Designing a minibinder for a polymerase beta nucleotidyltransferase domain-containing protein

The target, from Thermoproteaceae, has this sequence, which may be one domain of the protein: MVNDLAEVAKIRGCDEYCLNIASRLRVLILRKYQDKFRLVTLFGSLVRGRFTQLSDIDIGVEVGNPENLVYVLPPFIIDAAMELGVVEDKIDVVVLNVGDLPIGLRFDAVVRGVPIYISDWDEYVREFVKVFSEYADFQVFNRVNRLGERYLGALRRIAYG

The starting binder is a pair of helices, 63 residues in all: MSIREELEEIKDEVYEEAERFREEYRSAPPEDRRGIPYKFMYFIGEMIVKFEELLERFDEEEE

The site is mostly helical. Along one target helix, W121, V125, F128, V129, F132, A136 and V140 form a hydrophobic strip, with acidic D122 at one end and basic R143, R146 and R150 at the other. Target residues E7, V8, I11 and R12 lie alongside it.

Every structure and binding effect described here comes from computation, not from measurement. Each design is made from, and compared with, the best so far, called the working design. All replacements are in the binder.

1. How would you characterise the impact of A18M, F58M and D59L on the bound state? It is predicted to be greatly destabilised. Binder A18 only grazes target V125 and V129, whereas methionine presses against them. Position 58 trades target L147 for V140, and leucine at 59 gives up the aspartate's salt bridges to target R143 and R146. Crowding at 18 or lost charge pairing could be responsible, but this design cannot separate them. The starting sequence remains the working design.

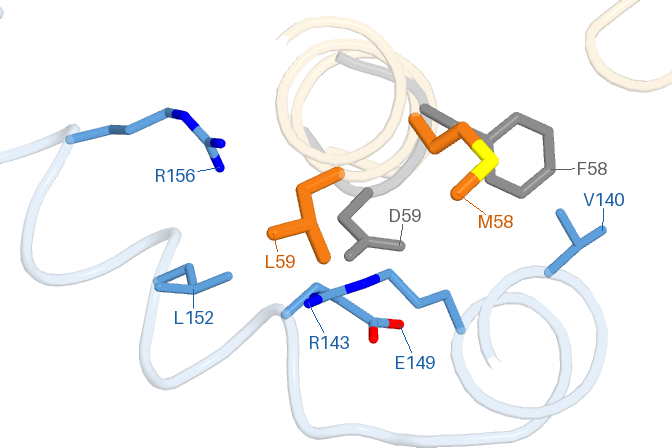
F58M and D59L near target V140 and R143, with the old binder laid onto the new pose, old side chains in gray, new ones in orange and target residues in blue. Each close-up shows one of several predicted models, with close polar atoms joined by dashes; the text goes by what most predictions agree on, which may be fewer bonds.

2. Would the I44S variant outcompete the working design for the target? Yes, it is predicted to. Isoleucine rests against target F128; serine keeps that contact and adds a hydrogen bond to target R12. A small hydroxyl group probably suits this boundary between an aromatic ring and a charged side chain. Elsewhere, binder Y15 and I36 gain contact with the hydrophobic strip while F21 loses it. I44S is carried forward.

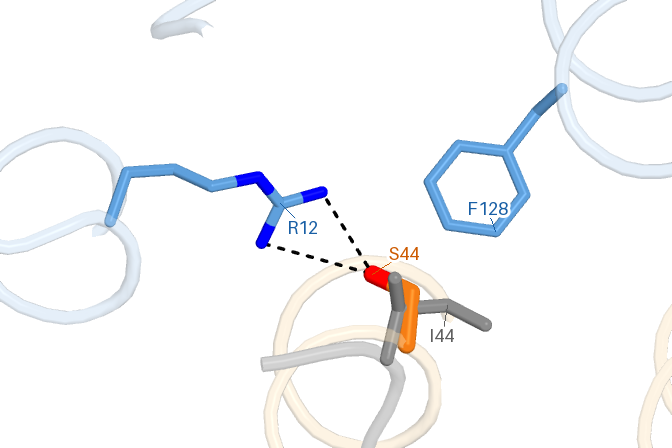
I44S with target R12 and F128.

3. Is L55F positive, negative or null for affinity? Negative, the prediction says. Leucine lies against target Q139 and R143, and phenylalanine keeps these neighbours while also reaching V140. Farther off, binder I36 leaves target W121 as M41 meets it. The contacts do not explain the decline, but they show that touching more of the target need not help. Leucine stays.

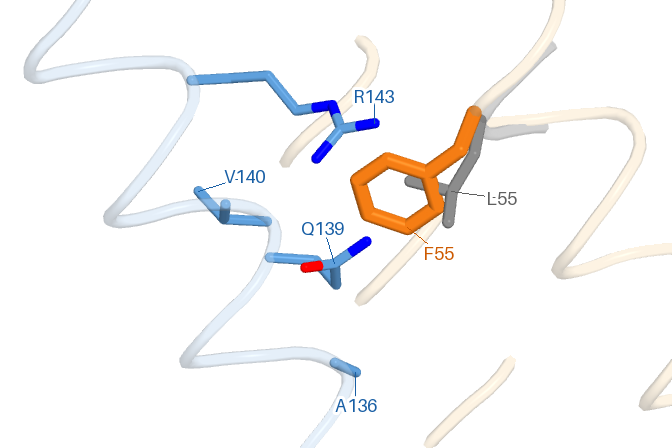
L55F with target A136, Q139, V140 and R143.

4. What do M41D, G45T and F51M do to the bound state? They are predicted to stabilise it. Glycine at 45 scarcely reaches the target, but threonine sits against target I11 and hydrogen-bonds to R12, a sensible use of its methyl and hydroxyl groups. Aspartate at 41 retains target V8 while giving up the methionine's contacts with R12 and P115. Methionine at 51 loses target Q139 but stays among F107, F132, Y135 and A136. Threonine offers an appealing explanation, though its effect is not isolated. All three replacements join the working design.

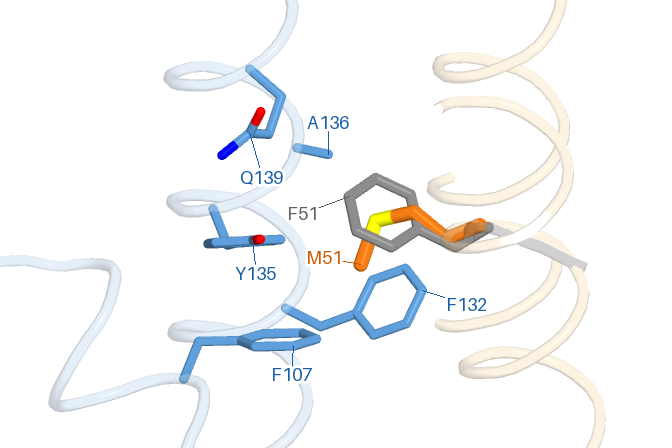
F51M with target F107, F132, Y135, A136 and Q139.

5. Would a design with R22D, Y25F and Y38R outcompete the working design? No, it is predicted to lose by a wide margin. Binder R22 forms a salt bridge with target D122 and a hydrogen bond to its backbone. Aspartate removes these and sets one negative charge beside another. Phenylalanine at 25 keeps target W121 and adds M1, while arginine at 38 still touches target E7. The charge reversal is therefore the likeliest cause, and none of the three is kept.

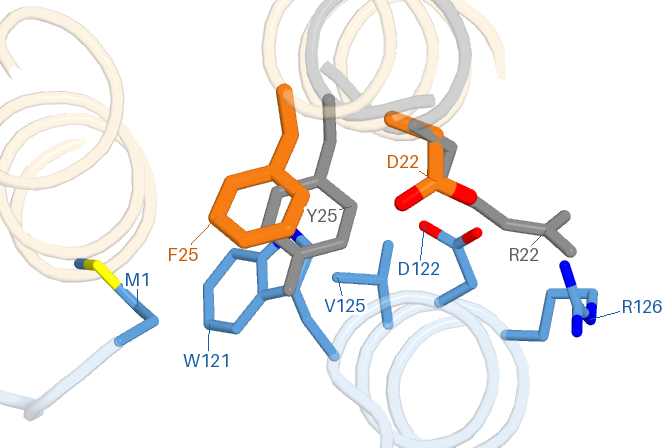
R22D and Y25F with target M1, W121, D122, V125 and R126.

6. How would you rate I3V, Y42R and E62Y for affinity? Null, most likely, as computed. Binder position 3 loses an already faint contact with target R143. Arginine at 42 gives up the tyrosine's hydrogen bond to target E7 and only brushes I11. Tyrosine at 62 remains against target L147, exchanging salt bridges to R146 and R150 for a backbone hydrogen bond with R150. The lost interactions seem either minor or compensated, and the working design stands.

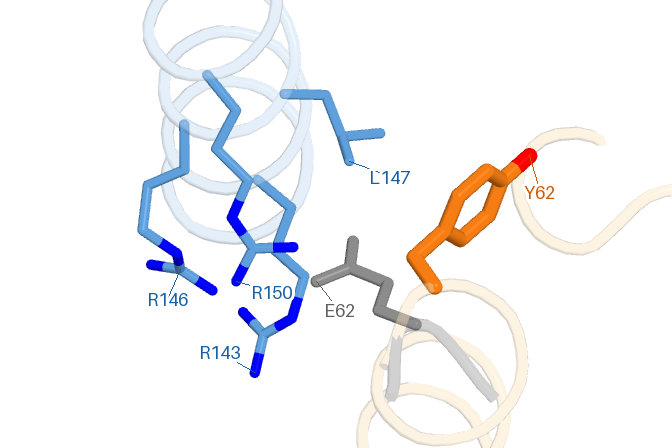
E62Y with target R143, R146, L147 and R150.

7. How does the bound state respond to L7Y, M47Y and L55K? Its predicted stability is about the same. Tyrosine at 7 extends the leucine's contact with target V140 to A136 and Q139, and tyrosine at 47 meets target F132 as methionine does. Lysine at 55 keeps target Q139 but swaps R143 for Y135. Meanwhile, binder D59 and E62 lose salt bridges to target R143 and R150, respectively. Gains and losses may cancel, and the replacements are not adopted.

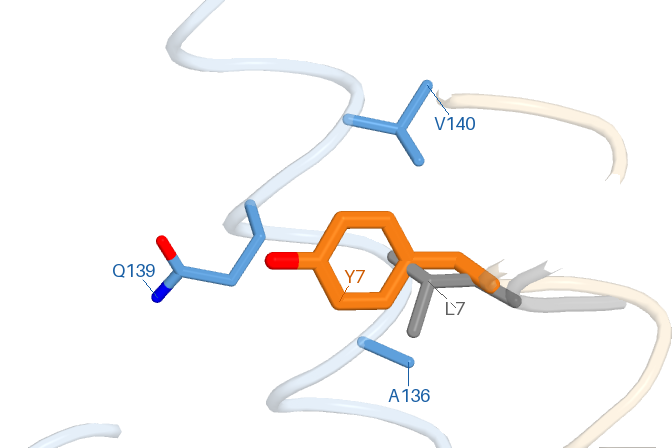
L7Y with target A136, Q139 and V140.

8. Would Y15E win a contest with the working design? No, it is expected to lose. Both tyrosine and glutamate touch target V129, and no contact disappears. The difference may lie in the chemistry: an aromatic ring covers a valine well, whereas a carboxylate pays a price for shedding water beside a nonpolar surface. Tyrosine stays.

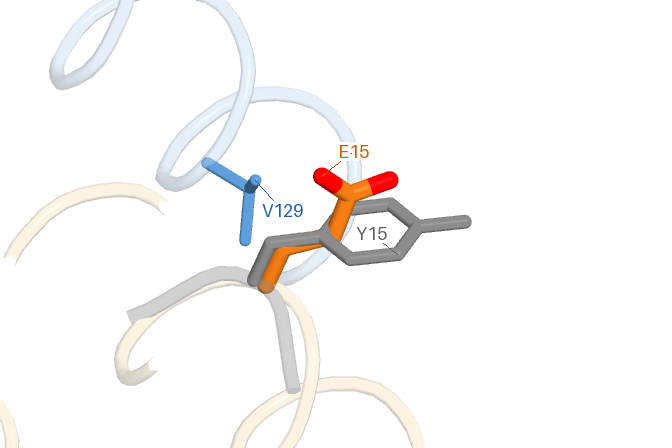
Y15E with target V129.

9. Are R33E, S44E and E62S together positive, negative or null for affinity? Strongly negative, by prediction. The binder cannot be placed reliably, so there are no new contacts to interpret. In the working design, R33 has no stable partner, E62 pairs with target R146 and R150, and S44 sits by target R12 and F128. Glutamate might seem a good match for that arginine, but it may be too long or too highly charged beside the ring. That remains a guess, and all three are dropped.

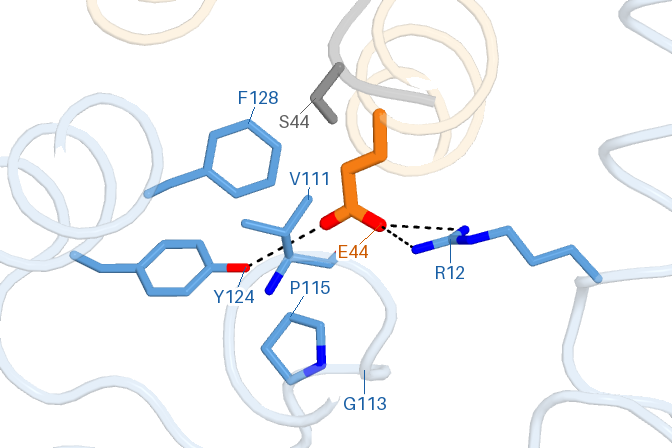
S44E with target R12, V111, P115, Y124 and F128.

10. How would you describe the effect of F40P on the bound state? It is severely destabilised in the model. Phenylalanine spans target W121, V125 and F128, whereas proline makes no lasting contact and the binder adopts a different pose. Proline also lacks the backbone NH that bonds a helix together, so it probably disturbs the second helix as well as removing a hydrophobic anchor. Phenylalanine is retained.

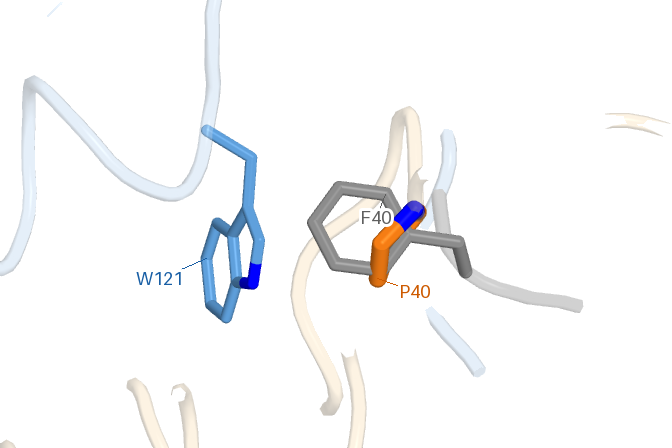
F40P with target W121, the old binder laid onto the new pose.

11. Would L7I outcompete the working design? Plausibly not; they are predicted to be evenly matched. Either side chain rests on target V140, which binder F58 now also touches. This spot appears indifferent to where a medium-sized hydrophobic side chain branches. Leucine stays.

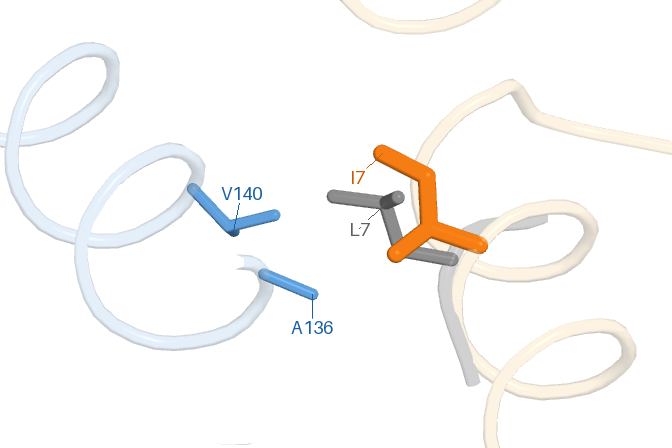
L7I with target A136 and V140.

12. Does E62V raise affinity, lower it or leave it alone? The predicted effect is null. Valine preserves the contact with target L147 but cannot form the glutamate's salt bridges to R146 and R150. Those bridges seem to contribute little, perhaps because water competes well for charges at the end of the binder. The working design is unchanged.

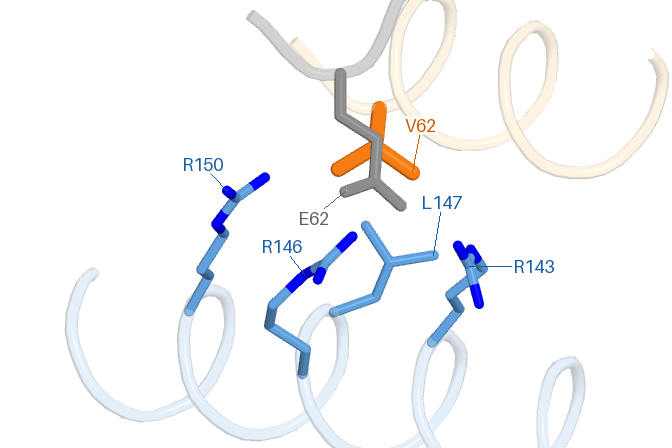
E62V with target R143, R146, L147 and R150.

13. What happens to the bound state with K11T, V14A and D41S? It is predicted to be destabilised. Threonine at 11 loses the lysine's salt bridge to target D137 and its contact with A136, though it keeps S133 and gains F132. Alanine at 14 still touches target F132 but no longer reaches V129. Serine at 41 meets target V8, as aspartate does. Shortening the side chains on the first helix plausibly loosens its fit, but the blame cannot be assigned to one replacement. None is kept.

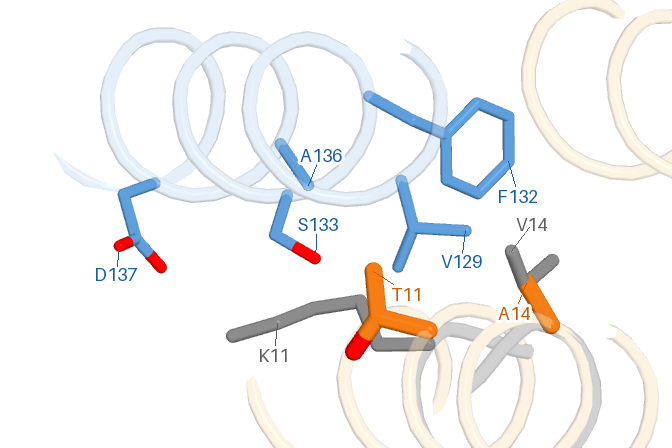
K11T and V14A with target V129, F132, S133, A136 and D137.

14. Would R22F beat the working design for the target? No, it is predicted to fall far behind. Phenylalanine lies against target D122, V125 and R126, but cannot reproduce the arginine's salt bridge or its hydrogen bond to the D122 backbone. Binder I36 and F40 also lose target W121, although F21 gains it. Together with design 5, this suggests that position 22 needs the polar end of arginine, for which bulk is no substitute. Arginine stays.

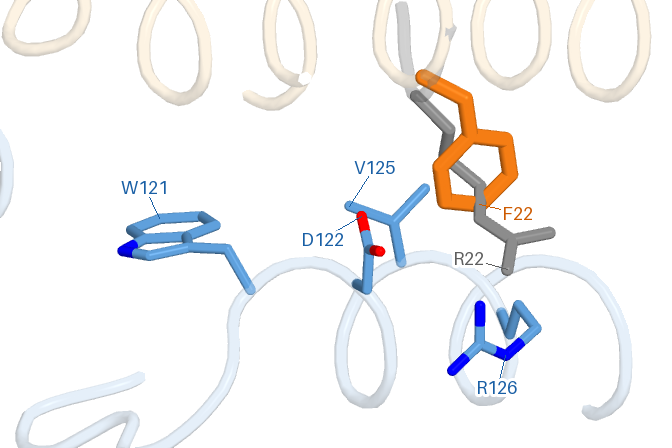
R22F with target W121, D122, V125 and R126.

15. Would you rate P37V positive, negative or null for affinity? Negative, according to the model. Valine touches target W121 just as proline does, but binder I36 and F40 lose that tryptophan while F21 picks it up. Binder R22 also loses its hydrogen bond to the backbone of target D122. Near the start of the second helix, a rigid proline may help position its neighbours. It is retained.

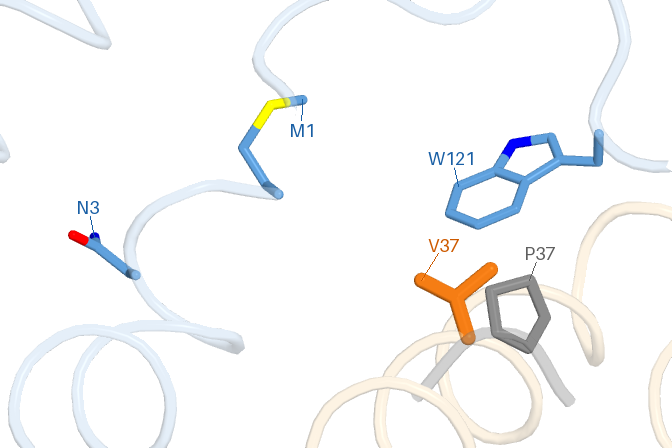
P37V with target M1, N3 and W121.

16. What is the impact of V14L, Y42N and E62Q on the bound state? Its computed stability is essentially unaltered. Leucine at 14 covers target V129 and F132, as valine does. Asparagine at 42 loses target E7 and only skims I11, while glutamine at 62 replaces the salt bridges with a backbone hydrogen bond to target R150. Elsewhere, binder D41 gains a salt bridge to target R12, and binder E52 loses its bridge to target R48. Positions 42 and 62 again look tolerant, and the working design stands.

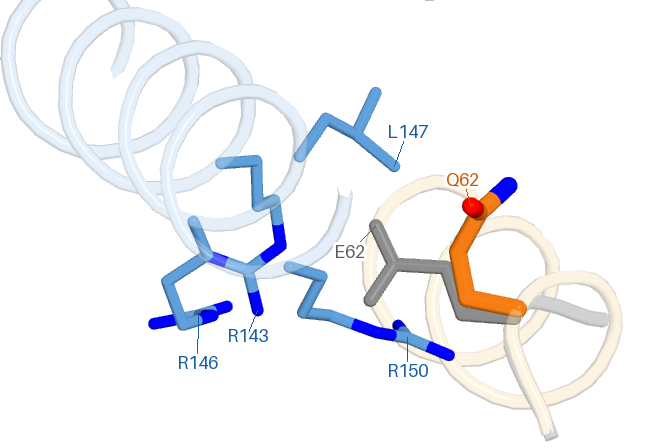
E62Q with target R143, R146, L147 and R150.

17. Would D59Y outcompete the working design? Probably not; the prediction puts them level. Aspartate forms salt bridges with target R143 and R146, whereas tyrosine merely grazes R146. These bridges appear dispensable, which suggests that their loss alone does not explain design 1. Aspartate stays.

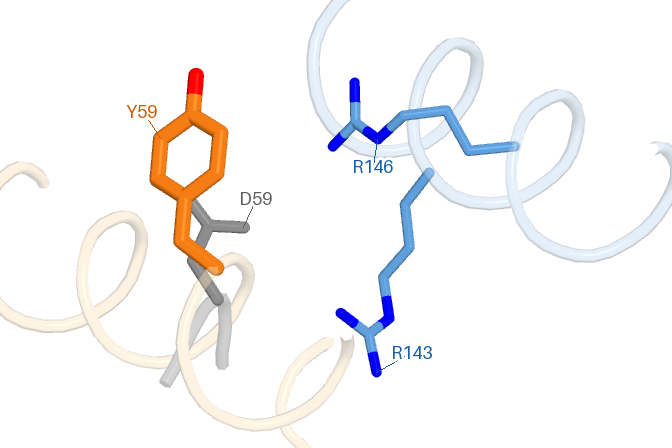
D59Y with target R143 and R146.

18. Is A18N positive, negative or null for affinity? It is predicted to be strongly negative. Asparagine presses on target V125 and V129, which alanine hardly reaches, and the pose shifts. Binder Y15 loses target V129, and binder R22 and Y42 lose their hydrogen bonds to target D122 and E7, respectively. Both polar asparagine and the nonpolar methionine of design 1 accompany large declines, so lack of room is a reasonable inference. Alanine stays.

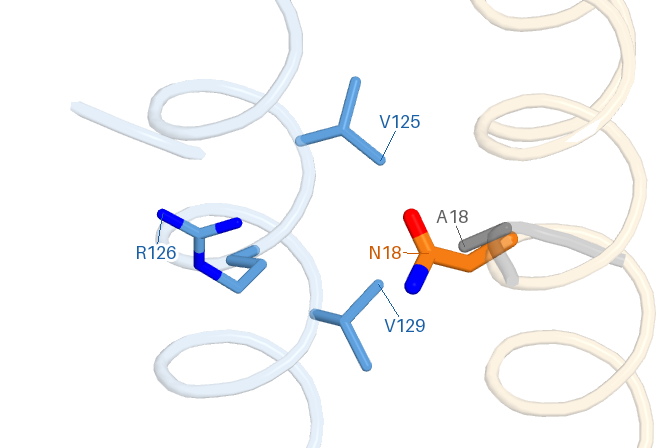
A18N with target V125, R126 and V129.

The best design overall is design 4, which carries M41D, I44S, G45T and F51M. It is predicted to be far better than the start, and its interface is modelled with confidence.

Its sequence is: MSIREELEEIKDEVYEEAERFREEYRSAPPEDRRGIPYKFDYFSTEMIVKMEELLERFDEEEE

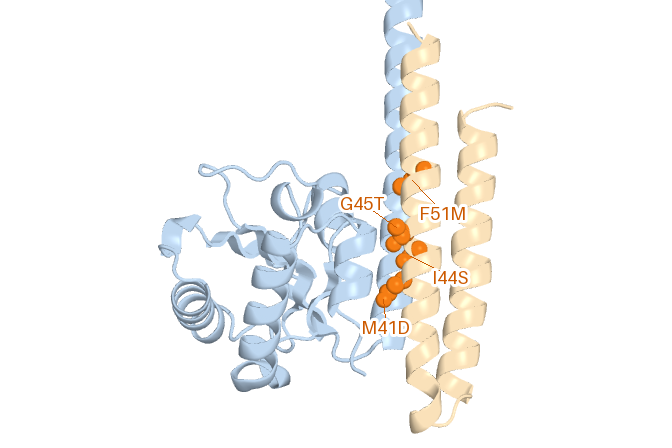
The whole final complex, with the target in pale blue, the binder in pale orange and the side chains that differ from the start as orange spheres.

What does this target want from a binder? The predictions favor close hydrophobic cover of its strip: binder F40 against target W121, V125 and F128, tyrosine at 15 against target V129, and valine or leucine at 14 against target V129 and F132. At one end, they favor arginine at 22 to pair with target D122, and proline at 37 beside target W121. Lysine at 11, opposite target D137, may also help.

Near target R12, the predictions favor small hydroxyl side chains. Serine at 44 helps on its own, while threonine at 45 is supported only in combination with binder D41 and M51. Position 18 is best kept as small as alanine.

They disfavor proline at 40, an acidic or aromatic residue at 22, glutamate at 15 and possibly at 44, and phenylalanine at 55. Binder positions 7, 42, 59 and 62 accept some variation, and the salt bridges from 59 and 62 to the target's arginine cluster add little to predicted affinity.